Side-chain requirements of a minibinder against a bacterial GFA family protein

The site on this bacterial GFA family protein posed a mixed chemical problem. Aromatic and aliphatic groups on its strands and loops lay among arginines and aspartates, so a binder had to cover nonpolar surface while accommodating charges of both signs.

Target sequence: MPTMRDSTLESKSASGHCLCGKVEFRVNFPTRWCAHCHCSMCQIAHGAAFVTWVGVPKDKFELISGEKRLSWYASSEQASRGYCNRCGTTLFFRSSRWGDEIHVTLANFAHPIDRSPSAHVFFDSHVEWVKLGDDLVRYAEVP

Starting 65-residue minibinder: KKYTRDELGDILLFMDLLGDKEGAAIAFHALMNRDVSPEVNAKLEELDKEYQEFLAKGGDPLANQ

The two are predicted to dock like this:
Amino acid sequence: MPTMRDSTLESKSASGHCLCGKVEFRVNFPTRWCAHCHCSMCQIAHGAAFVTWVGVPKDKFELISGEKRLSWYASSEQASRGYCNRCGTTLFFRSSRWGDEIHVTLANFAHPIDRSPSAHVFFDSHVEWVKLGDDLVRYAEVP
Amino acid sequence: KKYTRDELGDILLFMDLLGDKEGAAIAFHALMNRDVSPEVNAKLEELDKEYQEFLAKGGDPLANQ
């Protein structure tokens, strides 16, 4: 039984994938941020109470496989959402507001990443049927 | 000082490690906005000074402490 692994080697990157496995990605550390988004568009796009996003510099993101399975929906003039066109998994968000970033759903990583969520954003859109048990800062929109 | 987004991400991680909610909120605000006020920038410089002192003492915010 291993006692301790070199954390530098284990913490260099993490990979993830969509439900069917056809879209696979890798992220090199450090990531920039991680937060829970309660906005209505995230709720609708993911069928979820909120979505946990990881902010990743574009130069630390790599699509490993599934380029033909990855489709983008233009959700606004500034933003698009990446999803697997085979299984429907929503994975990515990008916006010209953060042109050097890609946002990746935390839940689709297959391995731990280098940070935990630090905040809830767009909490004014929080659904009442979910009770939160953490003490993270809750922003009405963004700080 | 004009902070890069990577530097802001590092400051945020450090503030979260410390449990400094106000510091984390300042760093996160800066990451979510393209421009910050001179007041916010001055606060970032204070946080960054703390971070640099931590690093100078051999600190590593990614270390399993």

All structures and binding outcomes below were computed, and none was measured. Mutations refer to the binder, and each variant was compared with its parent, the best design up to that point.

(1) R5D+A25R was predicted to weaken binding greatly, and gave no reliable complex. In helix 1, binder Arg5 had lain against target Arg32 and formed salt bridges with Asp100 and Glu101, which an aspartate would probably repel. In helix 2, arginine may also have been too large to replace Ala25, which grazed target Tyr139.

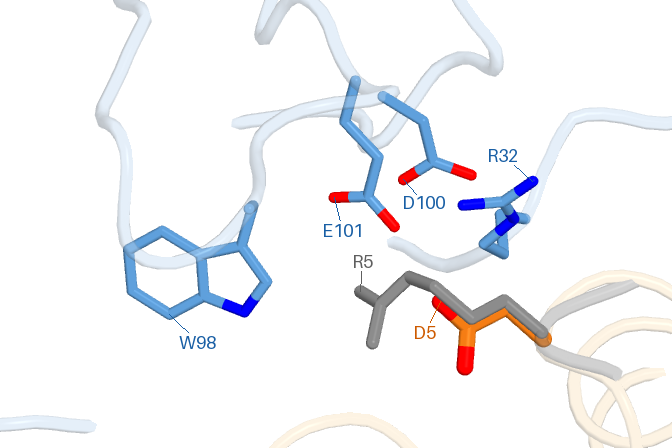
R5D near target Arg32, Trp98, Asp100 and Glu101, with the old side chain gray, the new one orange and target residues blue. Here and below, any dashes link polar atoms that lie close in one sampled model; the description keeps to bonds found in a majority of the models.

(2) The predicted outcome of D16E+F28V was a large loss, with no dependable pose. Binder Phe28 had rested on target Ala35, Ala119, Val121, Tyr139 and Pro143, a patch that valine was probably too small to span. Binder Asp16 had only brushed target Ser118, but its lengthening could also have contributed.

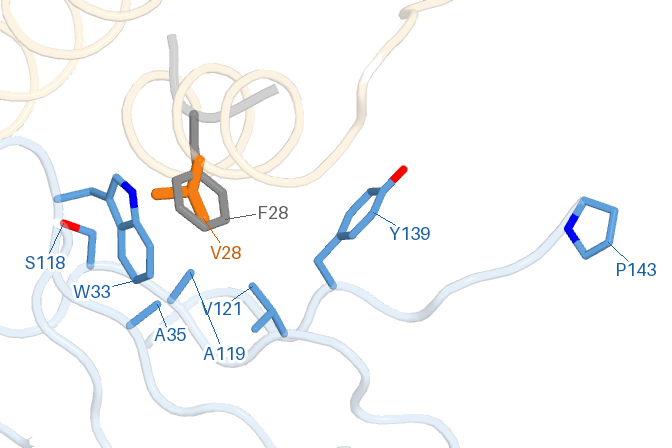
F28V with target Ala35, Ala119, Val121, Tyr139 and Pro143.

(3) L31V+L44I was classed as affinity-enhancing in the prediction and became the parent. Binder Val31 lay against target Arg32 and Trp33, as leucine had, while position 44 in helix 3 made no lasting target contact with either side chain. The contacts did not explain the gain.

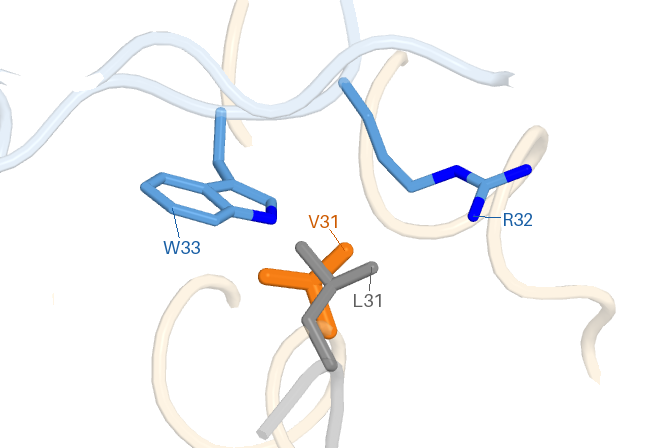
L31V beside target Arg32 and Trp33.

(4) The D6Y+L12Y variant was expected to lose much of its affinity, and could not be placed reliably. It removed the charge that had paired binder Asp6 with target Arg32, and put a larger, polar ring where Leu12 had met target Trp33. Either change could have been responsible.

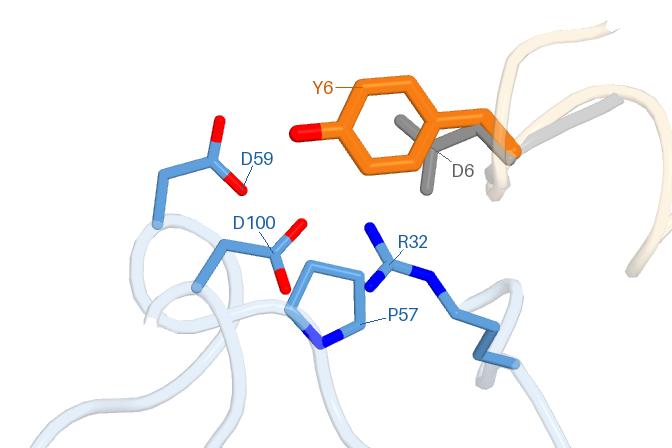
D6Y laid onto the earlier design's pose, near target Arg32, Pro57, Asp59 and Asp100.

(5) For L12Y+N33S, modelled affinity worsened sharply. Binder Tyr12 contacted target Trp33, Arg115 and Ser118 and hydrogen-bonded to Cys34, Ser116 and Ser118. However, the binder lost three hydrogen bonds: Asp16 to target Ser118, Ala25 to target Tyr139, and, with the serine substitution, Asn33 to the target Pro143 backbone. The new contacts may have come at the expense of the surrounding fit.

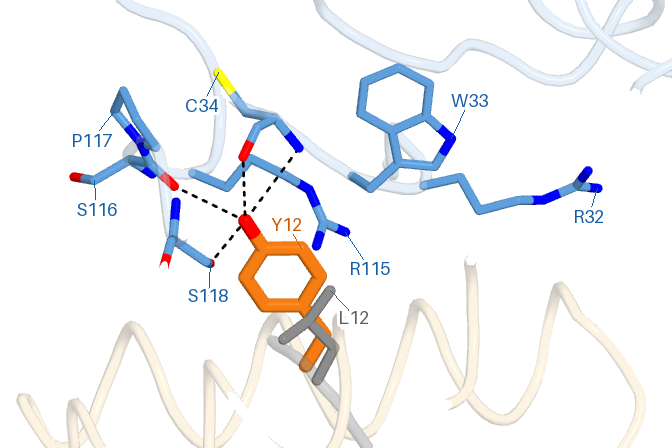
L12Y among target Trp33, Cys34, Arg115, Ser116 and Ser118.

(6) With D6M+L12I, the predicted result was a severe loss of binding, and no trustworthy pose emerged. Methionine could not replace the salt bridge from binder Asp6 to target Arg32, and β-branched isoleucine may have fitted target Trp33 less well than leucine.

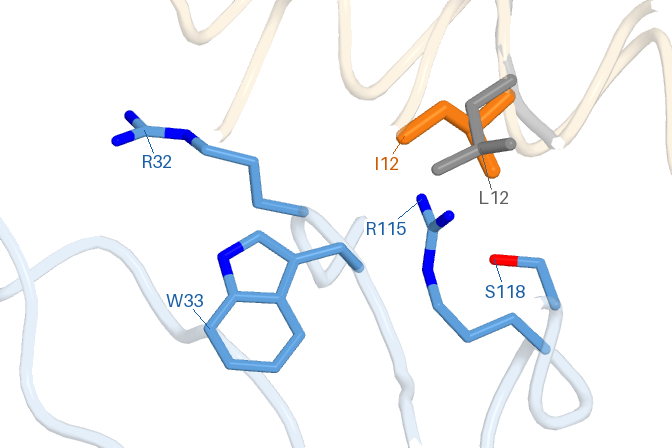
L12I near target Arg32, Trp33, Arg115 and Ser118.

(7) With R5K+E46A, predicted binding held about steady, and the parent was kept. Binder Lys5 still lay against target Arg32 but lacked the salt bridges to Asp100 and Glu101, suggesting that they were dispensable. Position 46 in helix 3 had no persistent target contact before or after.

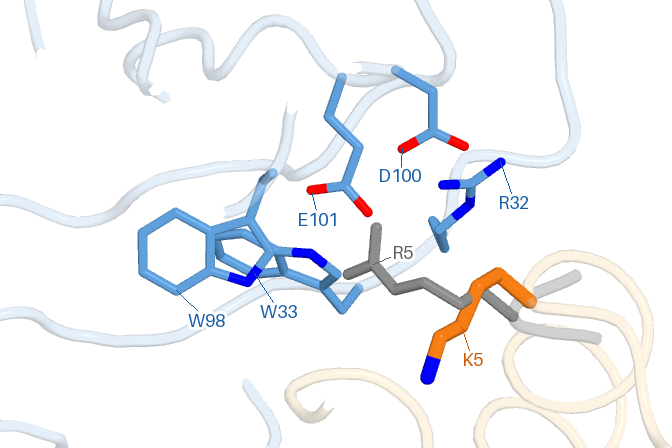
R5K with target Arg32, Asp100 and Glu101.

(8) The computed outcome of L17R+N33A was a gain, and both mutations were carried forward. Binder Leu17 had made no steady contact, whereas arginine reached from helix 1 to hydrogen-bond with the target Asp114 backbone. This may have offset the backbone bond to target Pro143 that Ala33 gave up, as well as a new approach of binder Arg34 to the like-charged target Arg97.

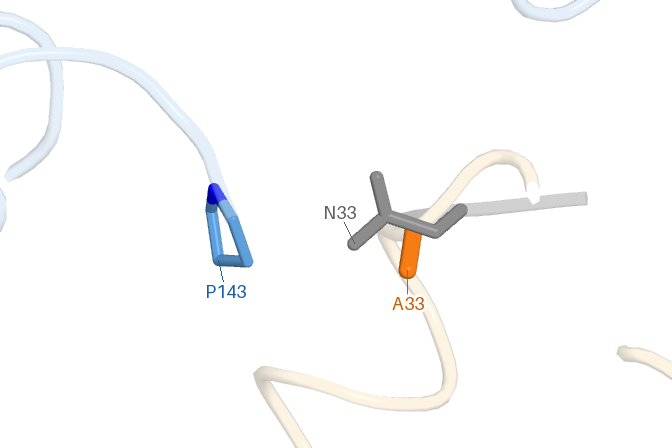
N33A beside target Pro143.

(9) L12M+D60G was predicted to be strongly affinity-reducing. Binder Met12 still met target Trp33, and loop position 60 stayed clear of the target. Yet binder Asp16 lost its bond to target Ser118, and binder Leu62 left target Asp114. Methionine may have shifted helix 1, or glycine may have loosened the C-terminal loop.

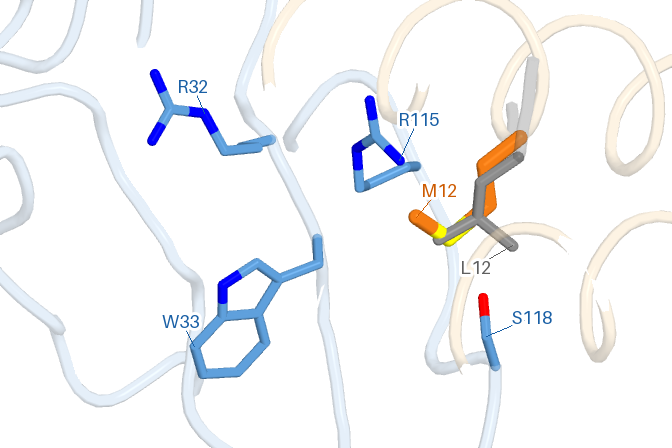
L12M near target Trp33, Arg115 and Ser118.

(10) The M32W+A33V variant was expected to roughly match the parent, and was not adopted. Binder Trp32 kept methionine's contacts with target Trp33, Trp98, Val142 and Pro143, adding Val121 and a backbone hydrogen bond to Arg97. Binder Val33, like alanine, only skimmed Pro143. Binder Lys21 and Ala25 lost packing against target Asp135 and Val137, respectively, perhaps cancelling any benefit.

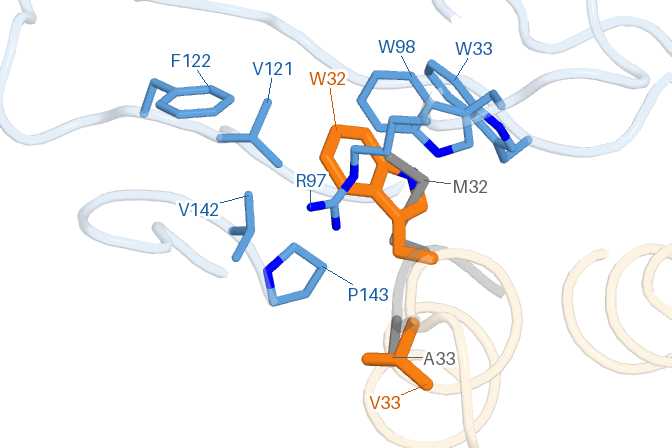
M32W+A33V with target Trp33, Arg97, Trp98, Val121, Val142 and Pro143.

(11) For M32Y+N64K, modelled affinity was essentially maintained, leaving the parent in place. Binder Tyr32 likewise added target Val121, along with a backbone hydrogen bond to Trp98, and Lys64 in the C-terminal loop newly touched target Glu10. The surface around binder position 32 apparently had room for a ring but offered little reward for it.

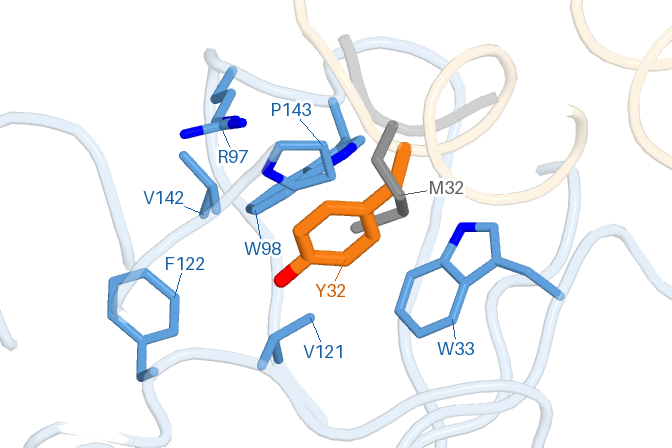
M32Y with target Trp33, Trp98, Val121, Val142 and Pro143.

(12) R5Q+L13F resulted in a predicted loss of binding. Binder Gln5 kept the contact with target Arg32 without the salt bridges, and Phe13 lay on target Arg115 as leucine had. Binder Arg17 lost its bond to target Asp114, while binder Arg34 moved from target Arg97 toward Trp98 and Arg32. The neutral glutamine or the bulkier ring may have unsettled the pose.

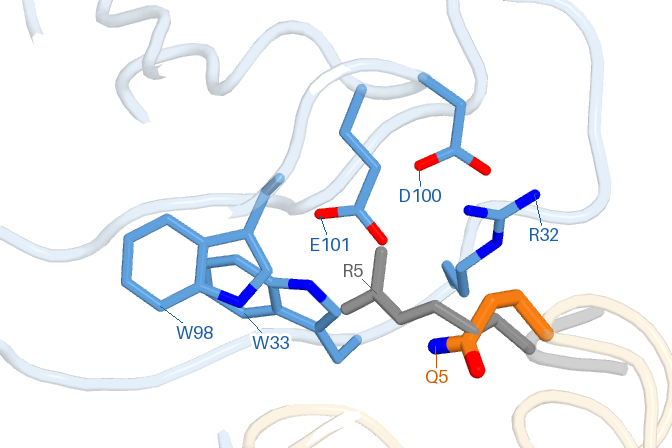
R5Q near target Arg32, Trp98, Asp100 and Glu101.

(13) With D16E+F28M, predicted binding deteriorated. Binder Glu16 preserved the hydrogen bond to target Ser118, but Met28 reached only target Trp33 and Ala119, giving up Ala35, Val121, Tyr139 and Pro143. Binder Met32 gained target Val121 but left Trp98. A flexible chain seemed a poor substitute for the broad ring, although D16E could have shared the blame.

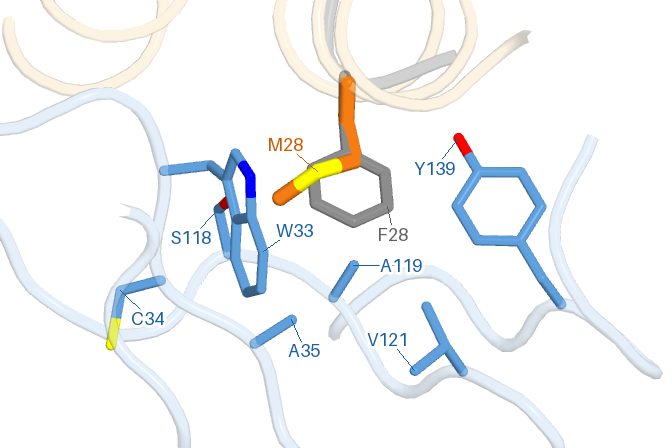
F28M with target Trp33, Ala35, Ala119, Val121 and Tyr139.

(14) The computed outcome of R5K+G9A was a loss. Binder Ala9 kept glycine's backbone hydrogen bond to target Arg115 and added contact with Arg32, but binder Leu12 parted from target Trp33. Lys5 behaved as in variant 7, where it was tolerated, so the added methyl group probably pushed helix 1 away.

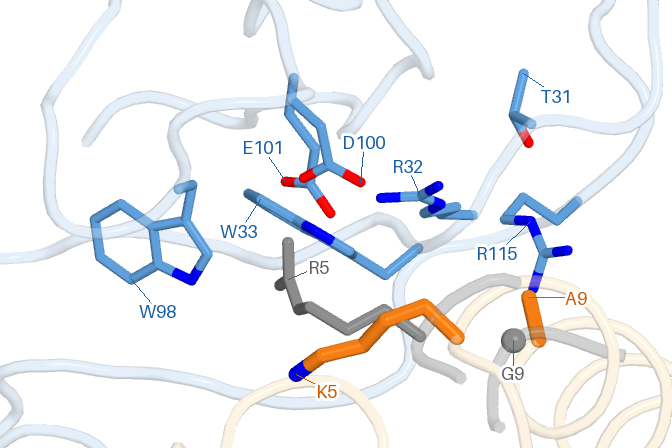
R5K+G9A with target Arg32, Trp33, Asp100, Glu101 and Arg115.

(15) D16S+M32F was classed as affinity-reducing in the prediction. Binder Ser16 only grazed target Ser118, losing aspartate's hydrogen bond, while Phe32 made the same contacts as Tyr32 had. Because other rings at position 32 had been tolerated, the shortened side chain at 16 was the likelier cause.

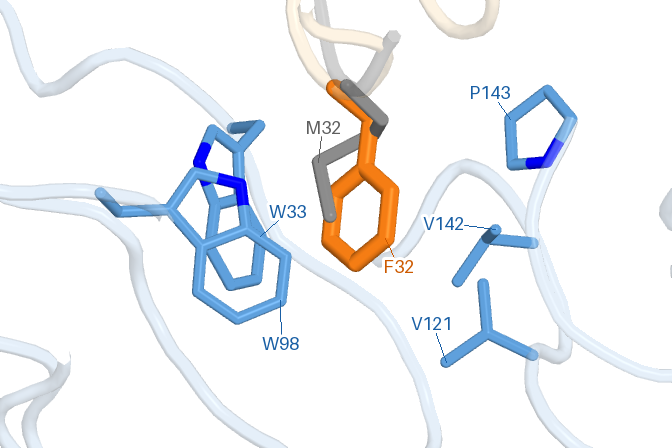
M32F with target Trp33, Trp98, Val121, Val142 and Pro143.

(16) The R5K+P61I variant was expected to gain affinity and became the parent. Binder Lys5 again kept target Arg32 without the salt bridges, and Ala25 lost contact with target Val137. Neither proline nor isoleucine at loop position 61 steadily touched the target. The contacts did not account for the gain, though replacing proline may have let the loop settle differently.

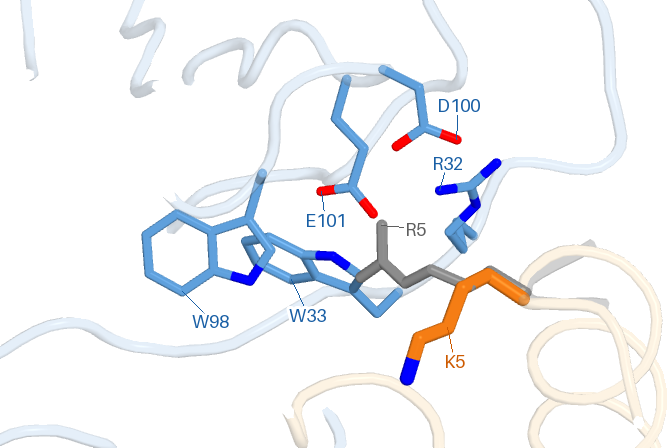
R5K beside target Arg32, Trp33, Asp100 and Glu101.

(17) For D16E+D60Q, modelled affinity worsened. Binder Glu16 still hydrogen-bonded to target Ser118, and Gln60 newly brushed target Met4, but binder Leu62 lost target Phe29, Pro30 and Asp114. As in variant 9, replacing Asp60 coincided with lost Leu62 packing, suggesting that it helped position the loop.

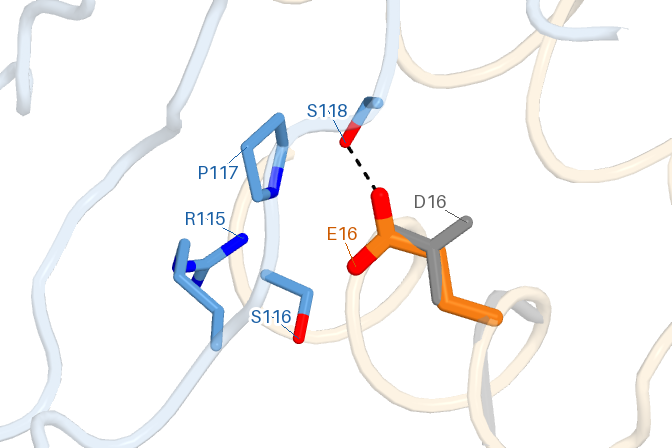
D16E near target Arg115, Ser116, Pro117 and Ser118.

The best design was variant 16, which carried R5K+L17R+L31V+N33A+L44I+P61I. It had a confidently modelled interface and was predicted to bind far better than the starting design.

Final sequence: KKYTKDELGDILLFMDRLGDKEGAAIAFHAVMARDVSPEVNAKIEELDKEYQEFLAKGGDILANQ

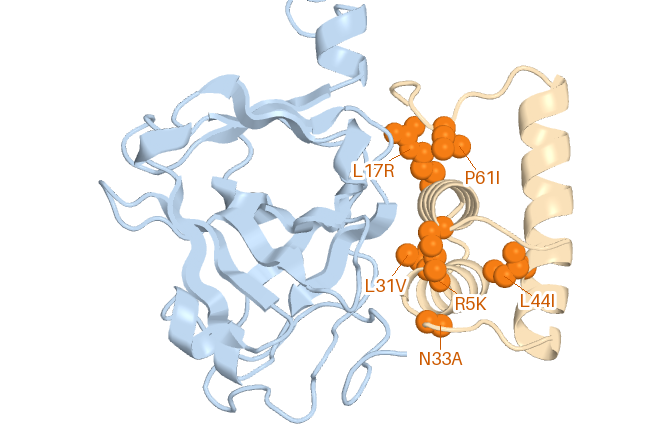
The final complex, with the target pale blue, the binder pale orange and side chains that differ from the start as orange spheres.

Because mutations came in pairs, the preferences at single positions remained inferences. On helix 2 of the binder, the predictions favored a broad ring, Phe28, over target Ala35, Ala119, Val121, Tyr139 and Pro143. Beside it, they favored compact Val31 against target Trp33 and a hydrophobic residue at 32 across Trp33, Trp98 and Pro143, where methionine sufficed. Binder Lys21 supplied a salt bridge to target Asp135.

On helix 1, they favored Asp6 opposite target Arg32, glycine at 9, leucines at 12 and 13 against target Trp33 and Arg115, and Asp16 bonded to target Ser118. Position 5 accepted either lysine or arginine. Arg17 arrived with a predicted gain, although its bond to target Asp114 was not evident in the final model. In the C-terminal loop, the predictions favored keeping Asp60 and seating Leu62 on target Phe29, Pro30 and Asp114.

The changes to avoid, on the same computed evidence, were an acid at binder position 5, removal of the charge at 6, added bulk at 9, replacement of Leu12 or Phe28, and a longer or shorter side chain at 16. Additional contacts offered little predicted benefit when existing ones were lost alongside them.